The starting design is an antibody Fv directed at a PEGA domain-containing protein from Myxococcota.

Target sequence: MPAPRPLQLASLRLFALLFALLPTACEVESAFARRAYLQMQIEPEHARVEIDERPSVSARLIREEPVELSVGKHVVTIRAEGYFPHDLLLDLPSGLTKVEVKLRELPP

Starting design: VH: EVQLQQSGPELVKPGASVKISCKASGYTFTDHWMNWVKQSHGKNLEWIGLIYPGSGATRYNQKFKGKATLTVDKSSRTAYMELLSLTSEDSAVYYCARSYGSLPVPGVWGAGTTVTVSS VL: DIQMTQTTSSLSASLGDRVTISCRASQDIDDKLHWYQQKPDGTVNLLIFYTDWLRSGVPSRFSGSGSGTDYSLTISNLEQEDIATYFCQQGKDLPLTFGGGTKLEIK

Co-folded model of the target and the binder:
């Protein structure tokens, strides 16, 4: 039986330039406070990604276009034939979060 | 929408066996572990074991080895639990519960199957 | 086996109250503590996993806290639909084990 993988913490990245030229920081912060975006680079490329309880999508889709999610906690499960599944428990801030994952191959 | 449809109530005699089913829909059946849980007297919850439908691999609570057997039929997306050598102590409600992601967390629960063992 | 204890088996409260349900593990479970709600009709729902991760769709009046061996479920602003039995469950080691449950009733 494959065992669940340990939790990983995602790197946080911010779009600082977006905030520098706006009319008020409060108005910009309010708009981003409700939205998070997740982009992932995953090996192998044929992996499937399940976010929370949504239907799985291909790893290639989430690599090319960030997925919009609510700010806060999400579970991301990554699966590929021949690999251990991997669960990430992410606490997403507003804005874009980029995550890189390399699945571990099952033993022969 | 993820759904787990459990078979109906069973009334059985001591010493017999029973096989109850849990039909899954709304997700990829082979992606998630299926847990089985016993609830006695409407209170106590006991984990019986789990099965990974993708491989058929199982893990059992030692208390239920020899009592319960977990199997799956991938083509019908159905998990089964067979209970052997029934006694009055086996009278309970039995739940199947699909894992949340691949975590050891029973996430989506069936409605339960009542098994009543009476002479 | 890890023993899970909910010392309060029954709890009465009024609508609008804040209630806290406790759960203690016989050893450190590394925050791998999950909470379930069982409605009177037998329906079981996962509410919170890994101590304080609220399942999508669960009202925000539910929250979890704790660490080590001591964990709590808090329901703020109690509503009629919260009448249920609440179970904790550890996911640190097999076999998975549940607390004895806390039945919540409205006065």
């Amino acid at each position: 039986m494959p065992a669940p993988r340990p939790l990983q913490l995602a790197s946080l990245r911010l779009f600082a330039l977006l905030f520098a030229l706006l009319p008020t920081a409060c108005e910009v912060e309010s708009a981003f406070a409700r939205r998070a975006y997740l982009q992932m680079q995953i090996e192998p490329e044929h992996a499937r990604v399940e976010i929370d309880e949504r239907p799985s999508v291909s790893a290639r889709l989430i690599r090319e276009e960030p997925v919009e999610l609510s700010v806060g906690k999400h579970v991301v499960t990554i699966r590929a034939e021949g690999y251990f599944p991997h669960d990430l428990l992410l606490d997403l801030p507003s804005g874009l979060t980029k995550v890189e994952v390399k699945l571990r191959e099952l033993p022969p | 929408e993820v759904q787990l449809q459990q078979s109906g109530p069973e009334l059985v005699k001591p010493g017999a066996s029973v096989k109850i089913s849990c039909k899954a829909s709304g997700y990829t059946f082979t992606d998630h572990w299926m847990n089985w849980v016993k609830q006695s007297h409407g209170k106590n919850l006991e984990w019986i074991g789990l099965i990974y439908p993708g491989s058929g691999a199982t893990r059992y609570n030692q208390k239920f080895k020899g009592k319960a057997t977990l199997t799956v039929d991938k083509s019908s997306r159905t998990a089964y639990m067979e209970l052997l050598s029934l006694t009055s102590e086996d009278s309970a409600v039995y739940y199947c519960a699909r894992s949340y992601g691949s975590l050891p967390v029973p996430g989506v629960w069936g409605a339960g199957t009542t098994v009543t063992v009476s002479s | 086996d890890i023993q899970m204890t909910q010392t309060t088996s029954s709890l009465s409260a009024s609508l609008g109250d804040r209630v806290t349900i406790s759960c203690r593990a016989s050893q450190d479970i590394d925050d791998k503590l999950h909470w379930y709600q069982q409605k009177p009709d037998g329906t079981v729902n996962l509410l919170i996993f890994y101590t304080d991760w609220l399942r999508s769709g669960v009202p925000s009046r539910f929250s979890g806290s704790g660490s080590g061996t001591d964990y709590s479920l808090t329901i703020s602003n109690l509503e009629q639909e919260d009448i249920a039995t609440y179970f904790c469950q550890q996911g640190k080691d097999l076999p998975l084990t549940f607390g004895g449950g806390t039945k919540l009733e409205i006065k």

All structures and binding changes here are computational predictions, not measurements. Binder residues are labelled heavy or light and numbered sequentially along each chain, not by an antibody scheme.

In CDR-H1, heavy Asp31 forms salt bridges with target Arg48 and Arg79, and heavy His32 hydrogen-bonds to target Glu50 and Arg79. CDR-H3 reaches from target Asp52, Glu53 and Val75 across to Pro85 and Asp87. Light Phe49, Tyr50 and Trp53 cover a largely nonpolar patch around target Val75 and Leu89, while light Asp52 and Arg55 pair with target Lys73 and Glu53, respectively. This design is the first baseline.

## Mutant 1

With heavy Gly101 to Phe and light Leu94 to Tyr, predicted association with the target deteriorates. The phenylalanine lies against target Val75 and Asp87, but the pose shifts, and the glycine's backbone hydrogen bond to target Arg79 disappears, as does the salt bridge from heavy Asp31 to target Arg48. Light position 94 makes no lasting contact in either form, so added bulk in CDR-H3 is the likelier cause. The baseline stands.

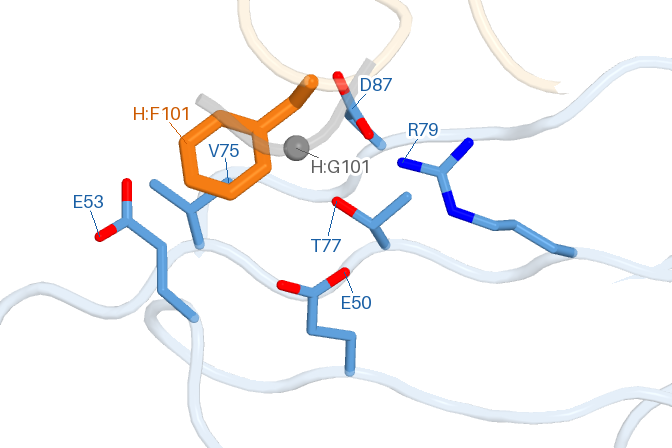
Heavy Gly101 to Phe, with the old side chain gray, the new one orange, and target residues including Val75, Arg79 and Asp87 blue. Only one of the repeated predictions is pictured each time, with dashes for its possible hydrogen bonds; some don't hold up in repeat predictions, and the text doesn't count them.

## Mutant 2

Light Phe49 to Tyr with light Trp53 to Thr produces much weaker predicted binding. The original rings cover target Val75 and target Lys73, His74, Leu89 and Leu90, respectively. The mutant cannot be placed reliably, so its contacts are unknown, but threonine probably cannot replace so broad a surface. Neither mutation is kept.

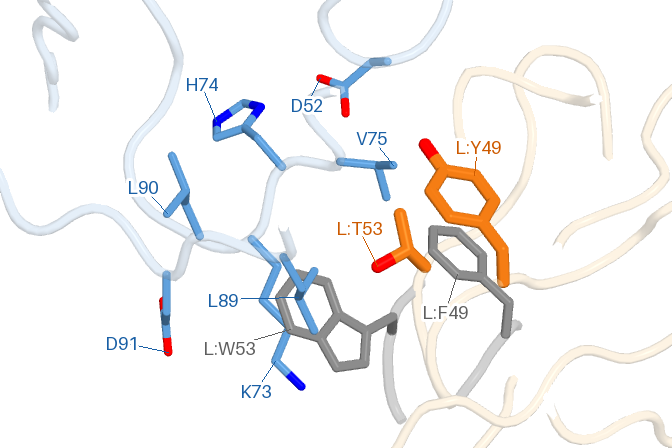
Light Phe49 to Tyr and Trp53 to Thr, near target Lys73, His74, Val75 and Leu89.

## Mutant 3

Should the binder carry heavy Tyr100 to Leu and heavy Ser102 to Lys, its affinity is expected to fall sharply. In the baseline, which is retained, the tyrosine rests on target Asp52, Glu53 and Val75, and the serine hydrogen-bonds to target Asp87. No dependable complex emerges; lysine may be too long for the serine's site despite its complementary charge.

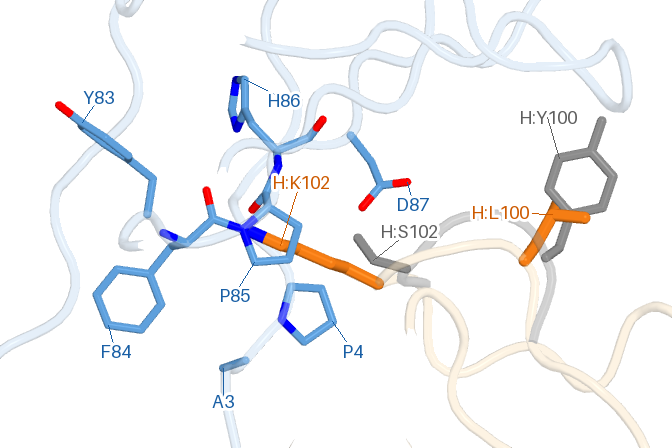
Heavy Tyr100 to Leu and Ser102 to Lys, overlaid on the baseline pose, with target Phe84, Pro85, His86 and Asp87.

## Mutant 4

Heavy Asp31 to Arg with heavy Leu50 to Tyr is predicted to reduce affinity greatly relative to the baseline. The aspartate pairs with target Arg48 and Arg79, whereas the leucine has no stable contact. Repulsion between arginines is plausible, although the mutant's placement is uncertain. Both mutations are dropped.

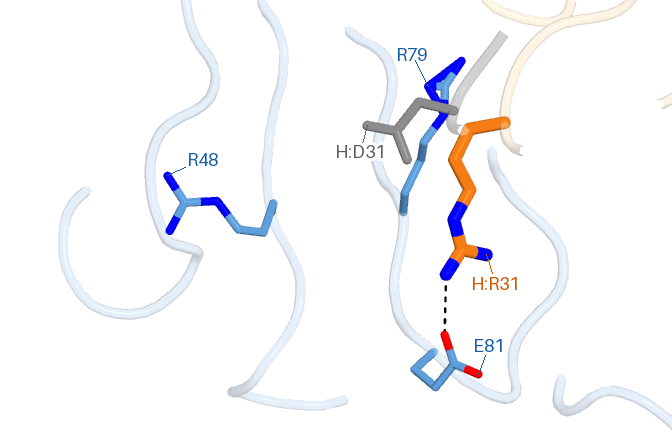
Heavy Asp31 to Arg, with target Arg48, Arg79 and Glu81.

## Mutant 5

Calculations indicate that heavy Ser102 to Asn with light Phe49 to Val strongly disfavors complex formation. Asparagine may disturb the serine's hydrogen bonding to target Asp87, and valine may fall short of target Val75. With no trustworthy pose, both explanations remain conjecture. The baseline is unchanged.

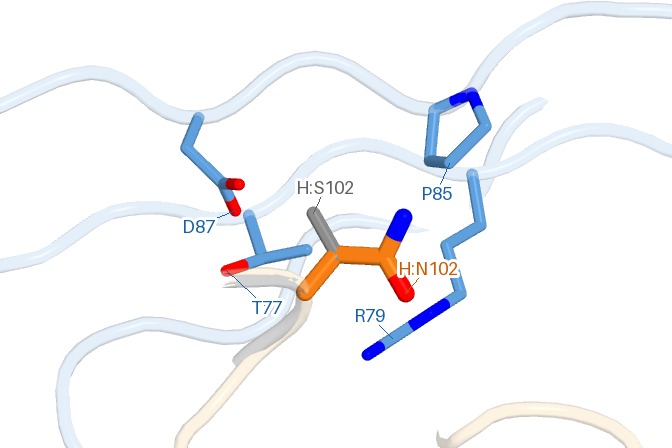
Heavy Ser102 to Asn, with target Thr77, Arg79, Pro85 and Asp87.

## Mutant 6

With heavy Arg59 to Phe and light Tyr50 to Asn, modelled association deteriorates markedly. The arginine has no persistent target partner, while the tyrosine leans on target Leu89, which a small polar amide would probably cover poorly. The new contacts are unresolved, and the pair is discarded.

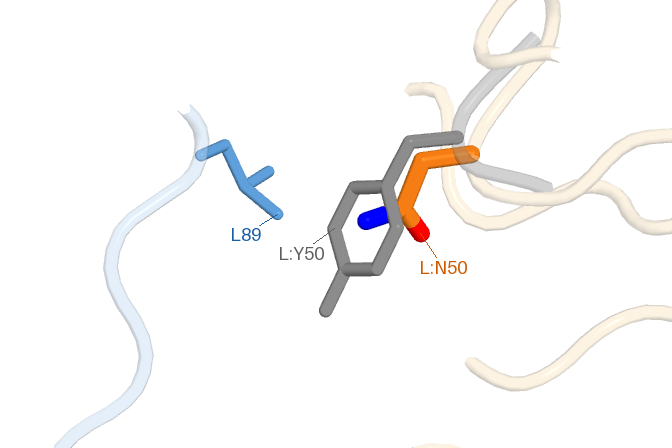
Light Tyr50 to Asn, beside target Leu89.

## Mutant 7

Heavy Trp33 to Phe with light Arg55 to Ala produces weaker computed binding. Neither ring at heavy position 33 engages the target consistently. Alanine removes the salt bridge to target Glu53, and although heavy Arg98 takes up that pairing, it apparently does not compensate. The baseline stays.

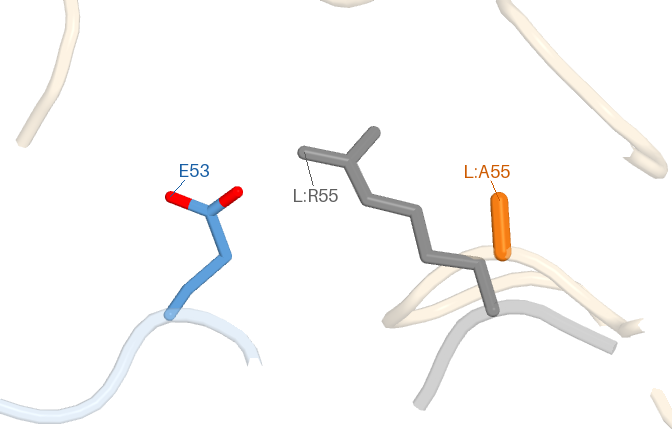
Light Arg55 to Ala, beside target Glu53.

## Mutant 8

Should the binder carry heavy Tyr100 to Trp and light Leu94 to Val, its predicted affinity falls steeply. Only the tyrosine contacts the target steadily in the baseline, so the larger ring may fit poorly against target Asp52, Glu53 and Val75. The mutant has no well-defined pose and is set aside.

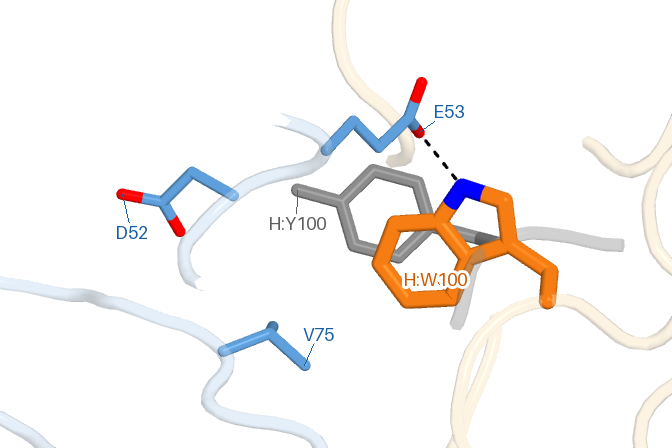
Heavy Tyr100 to Trp, with target Asp52, Glu53 and Val75.

## Mutant 9

Heavy Asp31 to Thr with light Ser56 to Gln is predicted to leave affinity far below the baseline. The serine only grazes target Glu53, so losing the negative charge facing target Arg48 and Arg79 seems the more likely cause, though no reliable structure confirms it. Neither mutation is retained.

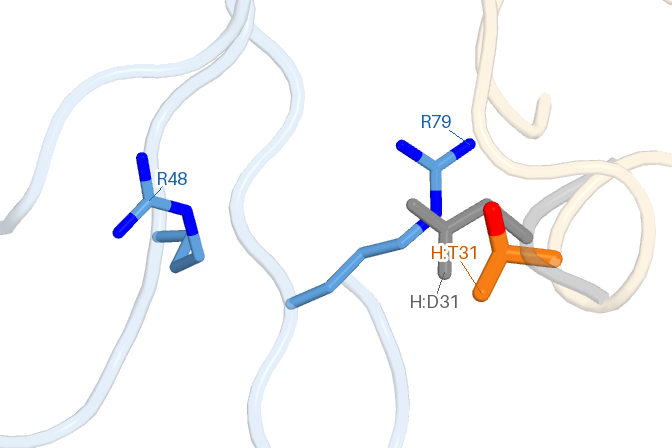
Heavy Asp31 to Thr, with target Arg48 and Arg79.

## Mutant 10

Calculations indicate that heavy Ser102 to Phe with light Arg55 to Lys greatly disfavors the complex. Phenylalanine lacks the hydroxyl that bonds to target Asp87, and lysine keeps the charge but perhaps not the geometry of the salt bridge to target Glu53. The mutant's orientation is uncertain, and the baseline holds.

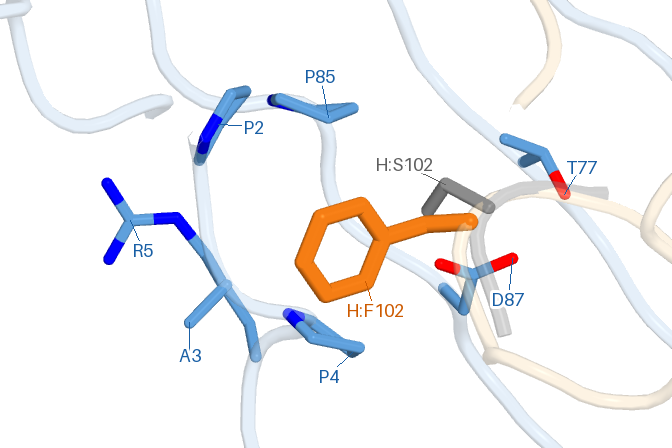
Heavy Ser102 to Phe, overlaid on the baseline pose, with target Thr77, Pro85 and Asp87.

## Mutant 11

With heavy Asp31 to Tyr and heavy Tyr100 to Arg, predicted association deteriorates severely. The first mutation removes the charge paired with target Arg48 and Arg79; the second introduces a positive charge where the ring meets target Asp52 and Glu53. Without a credible pose, their effects cannot be separated. The pair is not adopted.

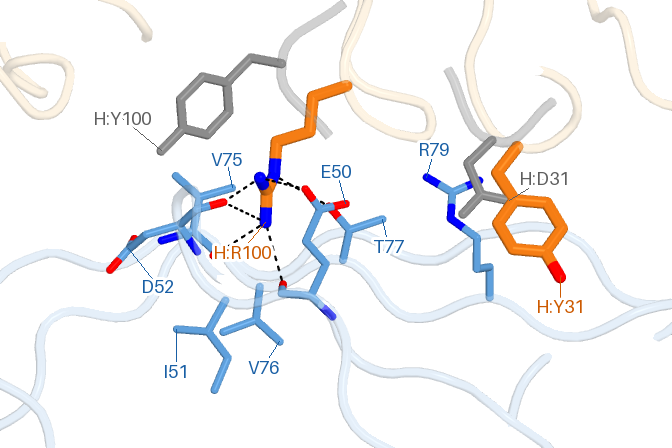
Heavy Asp31 to Tyr and Tyr100 to Arg, with target Glu50, Asp52, Val75 and Arg79.

## Mutant 12

Heavy Asp31 to Gln with heavy Tyr100 to Val produces much weaker modelled binding. Glutamine cannot form salt bridges with target Arg48 and Arg79, and valine presumably covers less of target Asp52, Glu53 and Val75. No clear binding mode is found, and the starting design remains the baseline.

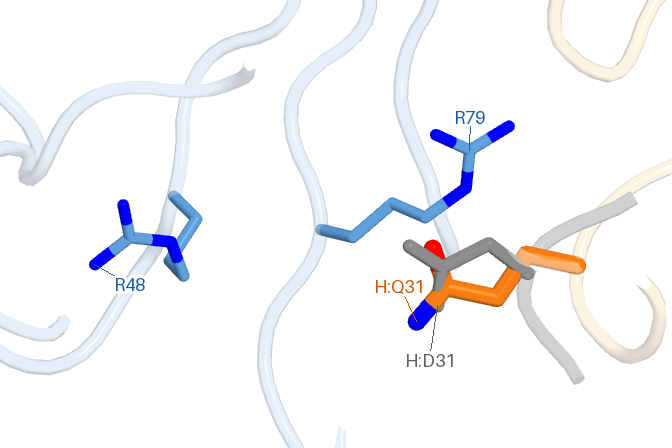
Heavy Asp31 to Gln, with target Arg48 and Arg79.

## Mutant 13

Should the binder carry heavy Tyr100 to Arg and heavy Ser102 to Asp, its affinity is expected to rise substantially. In a shifted pose, the arginine forms salt bridges with target Glu50 and Glu53, lies along Val75 and Thr77, and hydrogen-bonds to Thr77 and the Asp52 backbone. It appears to suit this acidic patch better than a neutral ring. The aspartate gains a hydrogen bond to target His86 and keeps backbone bonding with target Asp87, despite their like charges.

Heavy Trp33 and Tyr52 now meet target Phe84, while heavy Asp31 loses its salt bridges and heavy Gly101 its bond to target Arg79. Because the same arginine appears in mutant 11, any benefit seems to depend on the accompanying residues, and neither mutation earns sole credit. This mutant becomes the baseline.

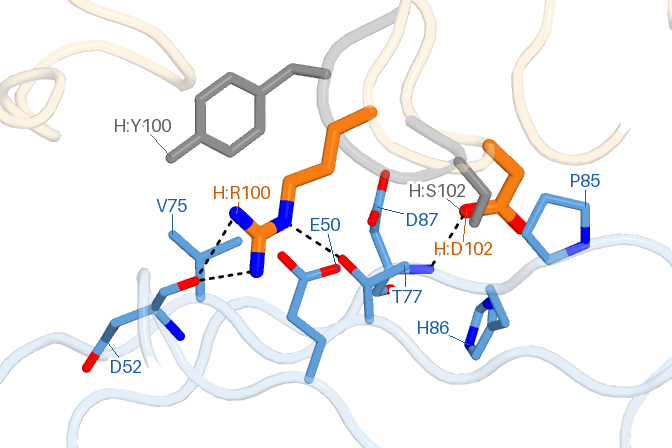
Heavy Tyr100 to Arg and Ser102 to Asp, with the previous binder overlaid on the new pose, near target Glu50, Asp52, Thr77, His86 and Asp87.

## Mutant 14

Heavy Asp31 to Tyr with heavy Tyr52 to Val, compared with the new baseline, is predicted to reduce affinity sharply. Heavy Tyr31 still touches target Arg79 but lacks the backbone hydrogen bond, and valine gives up the ring's contacts with target Phe84, Pro85 and Leu106. Heavy Trp33, Ser55 and Arg100 also lose contact with target Phe84, Leu106 and Glu53, respectively, suggesting wider loosening. Both mutations are dropped.

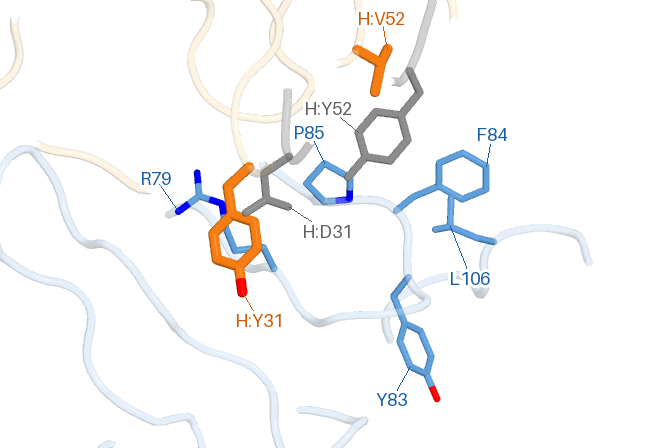
Heavy Asp31 to Tyr and Tyr52 to Val, with target Arg79, Phe84, Pro85 and Leu106.

## Mutant 15

Calculations indicate that heavy Tyr52 to Phe with light Tyr50 to His favors complex formation. The phenylalanine still sits against target Phe84, Pro85 and Leu106, and the histidine against target Leu89. Removing a hydroxyl may suit the nonpolar surroundings, but the unchanged contacts do not explain the gain. Both mutations join the baseline.

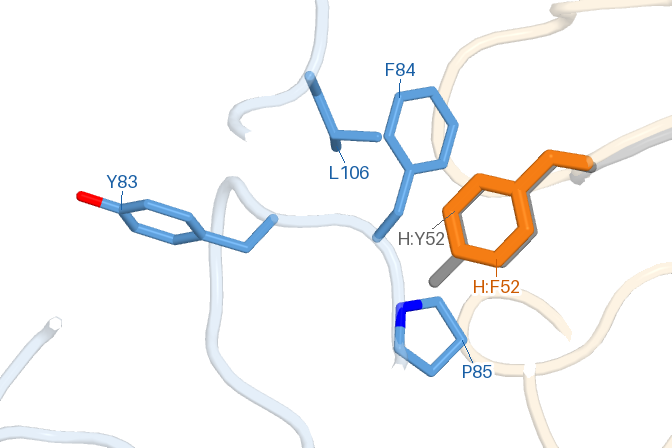
Heavy Tyr52 to Phe, with target Tyr83, Phe84, Pro85 and Leu106.

## Mutant 16

With heavy His32 to Lys and heavy Arg100 to Met, computed association deteriorates drastically. Lysine brings a positive charge to a position touching target Arg79, and methionine cannot reproduce the salt bridges to target Glu50 and Glu53. Either could explain why the mutant has no convincing placement. The baseline is retained.

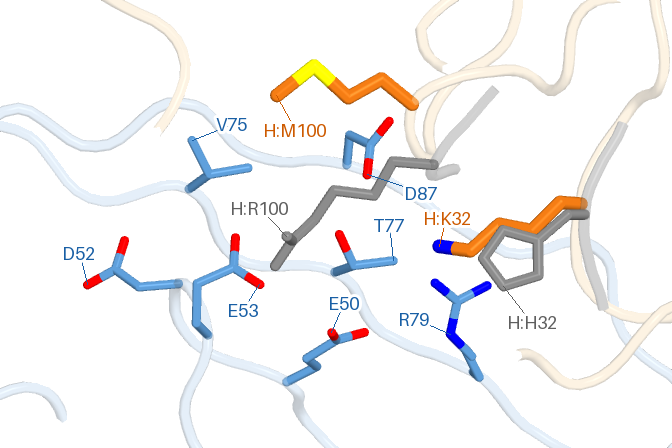
Heavy His32 to Lys and Arg100 to Met, overlaid on the baseline pose, with target Glu50, Glu53, Thr77 and Arg79.

## Final design and target preferences

The best design is mutant 15, predicted to bind far better than the start. It carries heavy Tyr52 to Phe, Tyr100 to Arg and Ser102 to Asp, plus light Tyr50 to His.

Final design: VH: EVQLQQSGPELVKPGASVKISCKASGYTFTDHWMNWVKQSHGKNLEWIGLIFPGSGATRYNQKFKGKATLTVDKSSRTAYMELLSLTSEDSAVYYCARSRGDLPVPGVWGAGTTVTVSS VL: DIQMTQTTSSLSASLGDRVTISCRASQDIDDKLHWYQQKPDGTVNLLIFHTDWLRSGVPSRFSGSGSGTDYSLTISNLEQEDIATYFCQQGKDLPLTFGGGTKLEIK

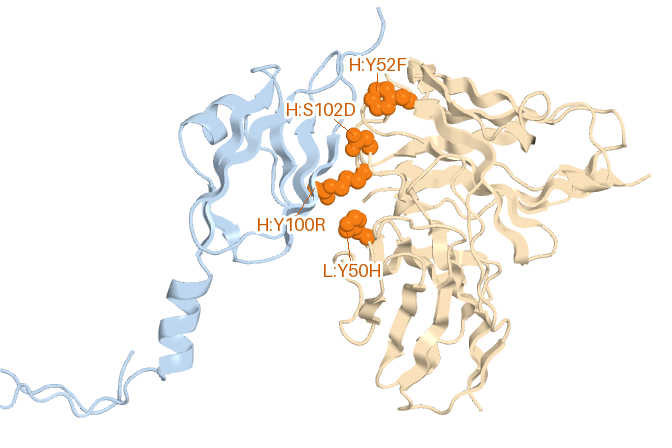
The final complex, with the target pale blue, the binder pale orange and side chains that differ from the start as orange spheres.

Every mutant changes two residues, so preferences at single positions are inferences. The predictions favor a CDR-H3 that combines heavy Arg100, facing target Glu50 and Glu53, with a short hydrogen-bonding aspartate at heavy position 102, beside target His86. Heavy residues 101 to 103 bond through their backbone to target Asp87, with glycine retained at 101.

Around this polar center, they favor aromatic rings: heavy Trp33 and Phe52 on the target's Phe84 patch, and light Phe49, His50 and Trp53 over the strands bearing target Val75 and Leu89. Light Asp52 complements target Lys73, while heavy Asp31 and His32 rest against target Arg79.

The predictions argue against replacing heavy Asp31, putting positive side chains at heavy positions 31 or 32, adding bulk at heavy positions 101 or 102, and trading the rings on the nonpolar patches for small side chains.